Mutating a helical minibinder against a TIR domain-containing protein

A surface that mixes aromatic and aliphatic patches with charged side chains poses two problems at once: a binder has to cover the greasy parts, and it has to offer partners to the polar groups it shields from water. Such was the largely helical site on the CD-NTase-associated protein 12/Pycsar effector protein TIR domain-containing protein, approached here with a three-helix minibinder of 66 residues.

Target sequence: MSIEFLETDFDKVSYLANVLTARATGMASDSSEYEALRKDLLSNPAIAPHLPSLVRQHRNLDSFWGFIQPKFPTYAERRTYLSEQFTHLLDALEFGTSIQSASAAPIPSTTAPHLSNPAPQQTPATRNKRKVFVVHGRDNEAKQEVSRFIESLGLEAIILHEQASSGMTIIEKIEHYSNDADFALVLYTACDKGRGAYETKVPARDRARQNVVFEHGYLMAKLGRENVCSLVKGKIETPNDISGVVYVPLDDFGAWKNEVARELKACGYSIGSIL

Starting binder sequence: QSAPEILLEVFRWAVREGGLSYDDALAQFLIFKRVFPASAESRRVRGEMLVLLKQAELRDEEARRQ

Computed backbone of the complex, before any changes:
């Protein structure tokens, strides 16, 4: 039931491989889901001949655990083994190459309507470096203070303000300004953490906090993590396990302003002296 | 660390530590699929996100039954 989001054969095979990897490495996994996907994929004549034999051999996750646990003593070895077992099929599905059927005579296809995909954007555009993304939660005072500072440097703050939707409007805004904004400030404020976020599901508060966290990750992925600076007001849990992420206190004495200016200069922004 | 891997690490934290709901996790996964088309690099990340998405679902179902 809960696997309805798996739309393509690639997604189905990828999910199957990762359920097996989760079981092999002590992460949560659902045997009923494995069994349903296994049945579905083994019933697909385009996929079934190319699945690793372990999928046929193990009808449930307990059987698979009994196989994989004694075979490889470390999680790294189990990940490597499973990756190697699935690589050929996943590569074929991902890159659109035909999976060769064991008995089919080859018939050349002339129907290949290739919708024009834009080439990966690799334009060496001259960048003006005048615009800075600002991601914030519900702390309007922190947003206004940071935005005023950015504008005092002669730059334009592009405010990525909280949305009710799952962040699609934010993604569209980032794409709209992507040629002009090479740096982002991400504001973590006390209201973004929310009371009891780990123990309760409070949709409005959790979505607001999770929107900032998601937008932080997206901007690091889009701009590079060296071009994203996080400002933290108070004691807030942050995703601090990510290598190369810098968290700067949004302090009352303004020390954060010097750090932000330094990061902007390192990114290539032309800014004046800080007052 | 690659761009898909950065998003994976944030997504993992959000699901495990940050209390990200199943509905919000699904929305983020769909955005990931749109932003990072299938490739050798994004394949592993998609699979790990799918497992985390399931973890969020199981957690949310258990909470509803209390």
């Amino acid at each position: 039931m809960s696997i309805e989001f798996l739309e393509t054969d690639f997604d189905k095979v990828s999910y199957l491989a990762n359920v097996l990897t989760a079981r092999a490495t002590g992460m949560a996994s659902d045997s009923s889901e494995y069994e349903a996907l296994r049945k579905d994929l083994l019933s697909n004549p385009a996929i079934a001949p190319h699945l690793p034999s372990l999928v046929r051999q193990h009808r449930n996750l307990d059987s698979f655990w009994g196989f994989i646990q004694p075979k490889f003593p470390t999680y790294a070895e189990r990940r490597t083994y499973l990756s190697e077992q699935f690589t050929h099929l996943l590569d074929a599905l991902e890159f659109g190459t035909s999976i060769q059927s064991a008995s089919a005579a080859p018939i050349p296809s002339t129907t290949a309507p290739h919708l024009s995909n834009p080439a990966p954007q690799q334009t060496p555009a001259t960048r003006n470096k005048r615009k800075v993304f600002v991601v914030h939660g519900r702390d309007n005072e922190a947003k206004q203070e940071v935005s005023r500072f950015i504008e005092s440097l002669g730059l334009e703050a592009i405010i990525l303000h909280e949305q009710a939707s799952s962040g699609m409007t934010i993604i569209e805004k980032i794409e709209h300004y992507s040629n002009d904004a090479d740096f982002a400030l991400v504001l973590y404020t006390a209201c973004d953490k929310g009371r009891g976020a780990y123990e309760t599901k409070v949709p409005a508060r959790d979505r607001a906090r999770q929107n900032v966290v998601f937008e932080h990750g997206y901007l690091m992925a889009k701009l590079g993590r060296e071009n994203v600076c996080s400002l933290v007001k108070g004691k807030i849990e942050t995703p601090n396990d990510i290598s190369g992420v810098v968290y700067v206190p949004l302090d009352d004495f303004g020390a954060w302003k010097n750090e932000v200016a330094r990061e902007l200069k390192a990114c290539g922004y032309s800014i004046g002296s800080i007052l | 660390q690659s761009a898909p891997e950065i998003l994976l690490e944030v997504f993992r934290w959000a699901v495990r530590e940050g209390g990200l709901s199943y509905d919000d996790a699904l929305a983020q996964f769909l955005i990931f699929k749109r932003v990072f088309p299938a490739s050798a690099e994004s394949r592993r990340v998609r699979g790990e996100m799918l497992v985390l998405l399931k973890q969020a679902e199981l957690r949310d179902e258990e909470a509803r039954r209390q």

All structures were predicted, and every change in binding was computed from them, not measured.

1. The first variant combined E17K, Q28M and R43H and was predicted to diminish binding. In the starting binder, Glu17 on helix 1 grazed target Glu237, Gln28 on helix 2 lay against target Phe214, and Arg43 on helix 3 against target Phe10. The variant could not be placed reliably, so the loss could not be traced to one mutation. The starting design remained the running best.

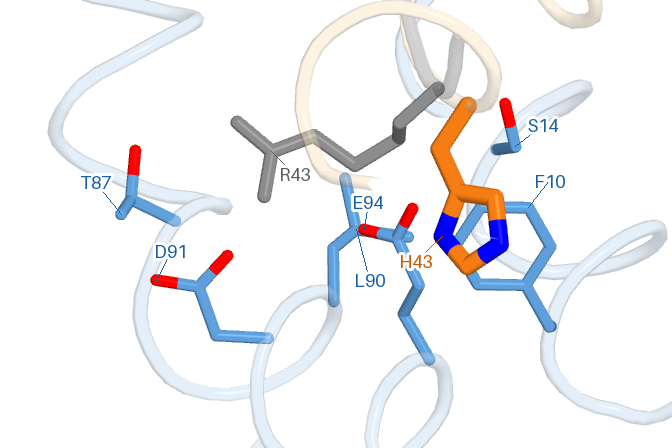
R43H, with the variant superimposed on the earlier pose, shows the old side chain in gray, the new one in orange and target residues including Phe10, Leu90 and Asp91 in blue. In every panel, a dashed line is a polar contact in that particular model; the text follows the consensus of the predictions, so the two can differ.

2. K33R, on helix 2, left predicted affinity about the same. The lysine had formed a salt bridge with target Glu7, and the arginine's broader guanidinium group reached both Glu7 and Asp11. The extra ion pair may have done little more than repay the cost of removing water from the charges. Lysine was retained.

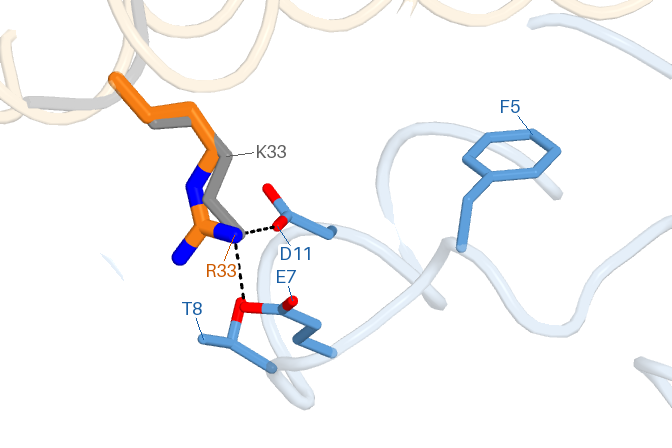
K33R is shown beside target Phe5, Glu7, Thr8 and Asp11.

3. Y22K, also on helix 2, was predicted to be tolerated, without a gain. The tyrosine had only brushed target Ser2 and Phe5, and the lysine found no lasting partner. In this pose the position apparently had little to lose, and the running best stood.

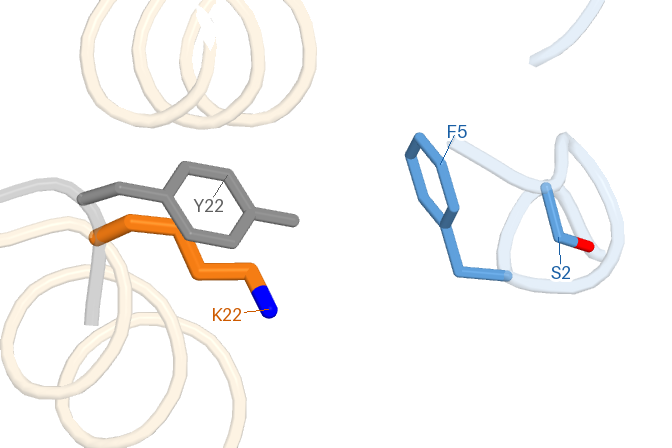
Y22K is shown with target Ser2 and Phe5.

4. With V10T and R16A together on helix 1, predicted affinity fell. Binder Val10 had sat against target Val213, Gly217 and Ile242, while binder Arg16 had no consistent contact. Threonine swaps one of valine's methyl groups for a hydroxyl, and the alanine removed a charge, but with no trustworthy pose neither could be singled out. The pair was dropped.

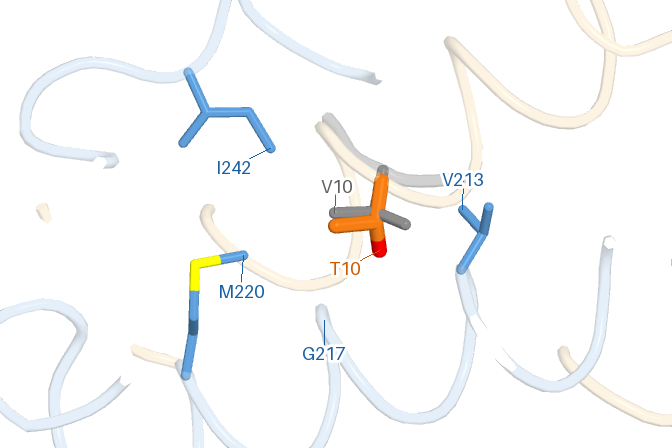
V10T is overlaid on the earlier pose near target Val213, Gly217, Met220 and Ile242.

5. L7M, on helix 1, was predicted to boost binding. The leucine had touched target Gly217, Tyr218 and Ala221; the methionine kept the latter two and reached Phe214. Its longer, unbranched chain probably fitted more easily along the two aromatic rings. On helix 3, the backbone of binder Gly47 also gained a hydrogen bond to target Asn18. This variant became the running best.

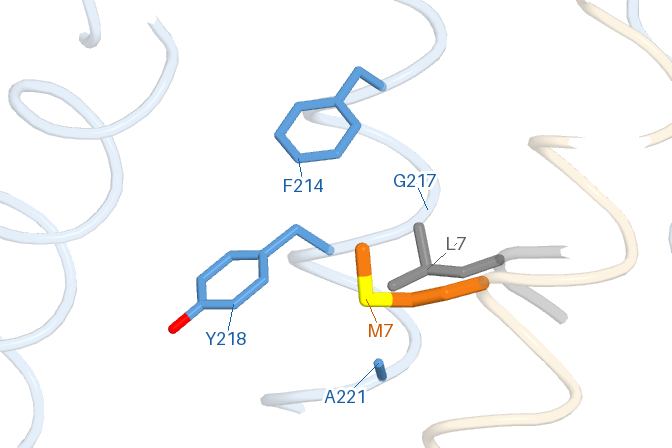
L7M is shown against target Phe214, Gly217, Tyr218 and Ala221.

6. I31Y, on helix 2, was predicted to be severely damaging. The isoleucine had nestled against target Gly167, Met168 and Phe214, and with tyrosine there the binder had no well-defined placement. A plausible reading is that this nonpolar spot could not accommodate a long, rigid ring tipped with a hydroxyl. Isoleucine stayed.

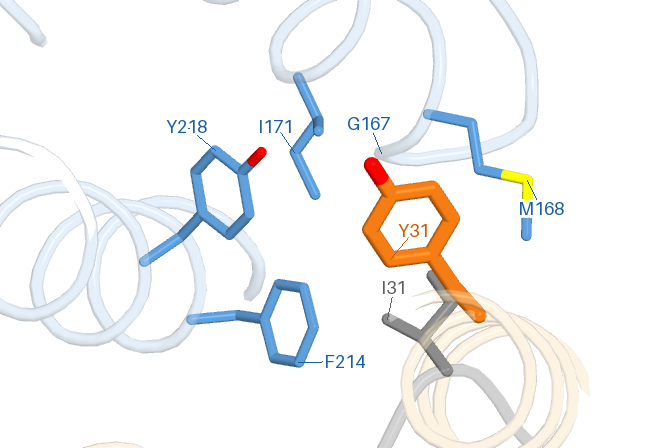
I31Y is shown among target Gly167, Met168, Ile171, Phe214 and Tyr218.

7. The variant carrying A3L and R59A was expected to be a much weaker binder. Binder Ala3, early in helix 1, had rested against target Ala221, whereas Arg59 on helix 3 had no regular partner. No dependable pose emerged, so the contacts did not reveal whether the leucine's shape, the lost charge or both were responsible. Neither mutation was kept.

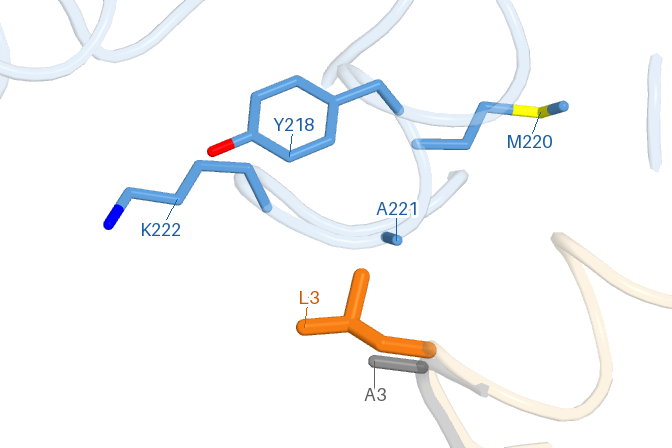
A3L is superimposed on the earlier pose beside target Tyr218, Met220, Ala221 and Lys222.

8. With K54R, on helix 3, predicted affinity rose. The lysine had lain against target Asp30 and formed a salt bridge with Glu33. The pose now shifted, and the arginine lay along target Phe10 and Leu90 while pairing with Asp91, a setting likely to suit its flat, charged head and aliphatic stem. Binder Tyr22 gained a hydrogen bond to target Asn18 and contact with Thr21, and binder Asp23 met target Arg79. In exchange, binder Lys33, Arg43 and Gly47 lost their respective links to target Glu7, Phe10 and Asn18. The benefit may therefore have come from the whole rearrangement. This became the running best.

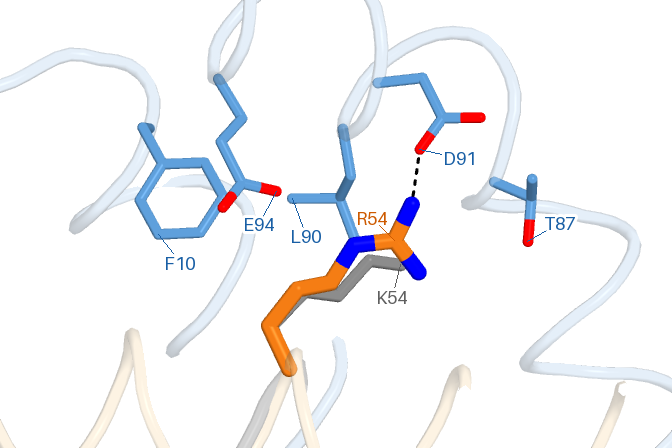
K54R is shown with the old binder laid onto the new pose, near target Phe10, Leu90 and Asp91.

9. The combination of V10T, G47S and A63E was predicted to be advantageous. On helix 3, Gly47 had scarcely reached target Asp11, and the serine made a hydrogen bond to it. On helix 1, Thr10 kept the valine's contacts with target Gly217 and Ile242 but lost Val213. Binder position 63, late in helix 3, had no stable contact before or after. The new hydrogen bond is an attractive explanation, though no variant isolated it, and V10T had now appeared in both a losing and a winning combination. All three mutations were carried forward.

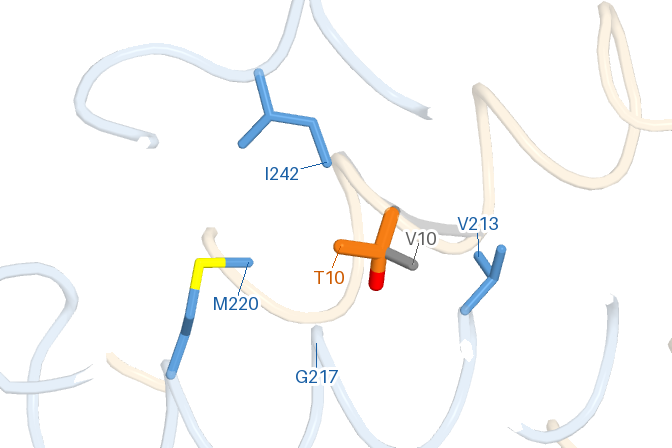
V10T is shown with target Val213, Gly217, Met220 and Ile242.

10. F29W, on helix 2, decreased predicted affinity. Both rings leaned against target Tyr15, so the larger indole found no new partner, while binder Met7 lost a contact with target Gly217 that it had in the running best. The extra bulk may have disturbed the binder's seating. Phenylalanine was retained.

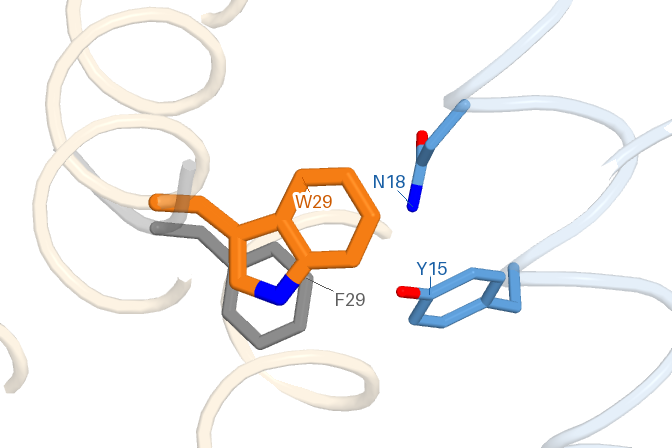
F29W is shown next to target Tyr15 and Asn18.

11. When E9W and Q28W were introduced together, predicted affinity fell sharply. On helix 1, Trp9 added target Pro239 and Asp241 to the glutamate's contact with Ile242; on helix 2, Trp28 met target Phe214 as the glutamine had. Binder Leu50 and Val51 picked up target Ser14 and Phe10, respectively, and binder Ile6 lost target Ala221. These mostly added contacts did not explain so large a fall. The running best was unchanged.

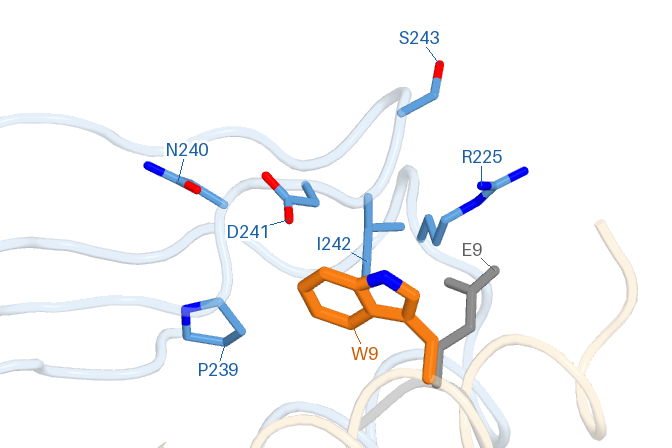
E9W is shown with target residues including Pro239, Asp241 and Ile242.

12. A3I, on helix 1, made essentially no difference to predicted affinity. Where the alanine had touched target Ala221, the isoleucine also reached Met220 and Arg225, and the pose moved. Binder Ile6 and Thr10 gained target Ile242 and Val213, respectively, and binder Gln28 formed a hydrogen bond to target Asn211. However, binder Gln1 lost its hydrogen bond to target Arg225, and binder Ile6 and Met7 both left target Ala221. Gains and losses seemingly cancelled, which also suggested that size alone at position 3 had not undone variant 7. Alanine stayed.

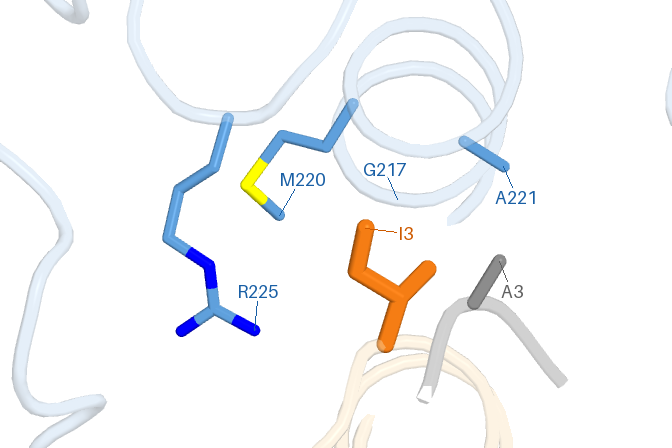
A3I is shown near target Gly217, Met220, Ala221 and Arg225.

13. Q1M with A14L was expected to give a stronger binder. At the binder's amino terminus, the methionine traded the glutamine's hydrogen bond to target Arg225 for nonpolar contact with Ile242. On helix 1, Ala14 had only skimmed target Gln210 and Val213, whereas the leucine settled against both and against Phe214, plausibly filling unused space. The backbone of binder Gly19 gained a hydrogen bond to target Gln210, although binder Ile6 lost target Ala221 and binder Met7 lost target Phe214 and Gly217. The two mutations' effects could not be separated, and both were kept.

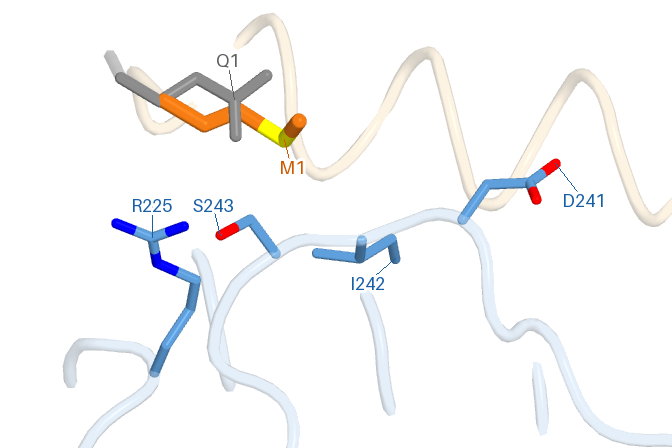
Q1M is shown beside target Arg225, Asp241, Ile242 and Ser243.

14. V35I, on helix 2, was predicted to be tolerated but no better. The valine had contacted target Tyr218, and the isoleucine's additional carbon extended to Ile171. Valine presumably covered this patch well enough already, and the mutation was not adopted.

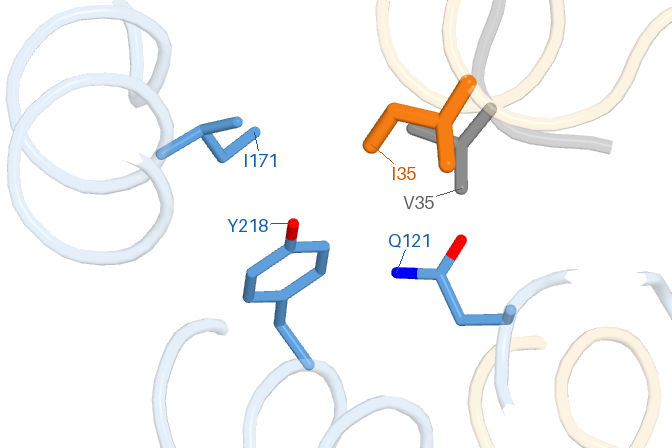
V35I is shown with target Gln121, Ile171 and Tyr218.

The best design overall was variant 13, carrying Q1M, L7M, V10T, A14L, G47S, K54R and A63E. Its interface was modelled with confidence, and it was predicted to bind far better than the starting design.

Final binder sequence: MSAPEIMLETFRWLVREGGLSYDDALAQFLIFKRVFPASAESRRVRSEMLVLLRQAELRDEEERRQ

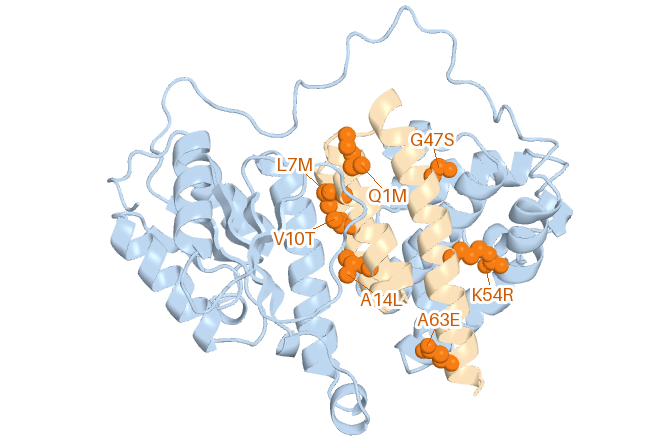
The whole final complex is shown with the target in pale blue, the binder in pale orange and the side chains that differ from the start as orange spheres.

Taken together, the predictions favored well-fitted, mostly nonpolar cover for the target helix running from Gln210 to Ala221. Binder Ile6, Met7, Trp13 and Leu14 supplied it from helix 1 and Ile31 and Val35 from helix 2, while the backbones of binder Gly18 and Gly19 hydrogen-bonded to target Gln210. Small side chains sufficed at binder positions 3 and 10.

Elsewhere they favored matched polar partners, most clearly arginine at binder position 54, beside target Phe10, Leu90 and Asp91, and possibly serine at 47 for target Asp11. In the final model, binder Asp23, Asp24, Lys33 and Arg43 also paired with target Arg79, Arg207, Glu33 and Glu7, respectively, and the once peripheral binder Tyr22 bonded to target Asn18. What the predictions most consistently disfavored was added aromatic bulk on the binder: tyrosine at 31, tryptophan at 29, and tryptophans at 9 and 28 together.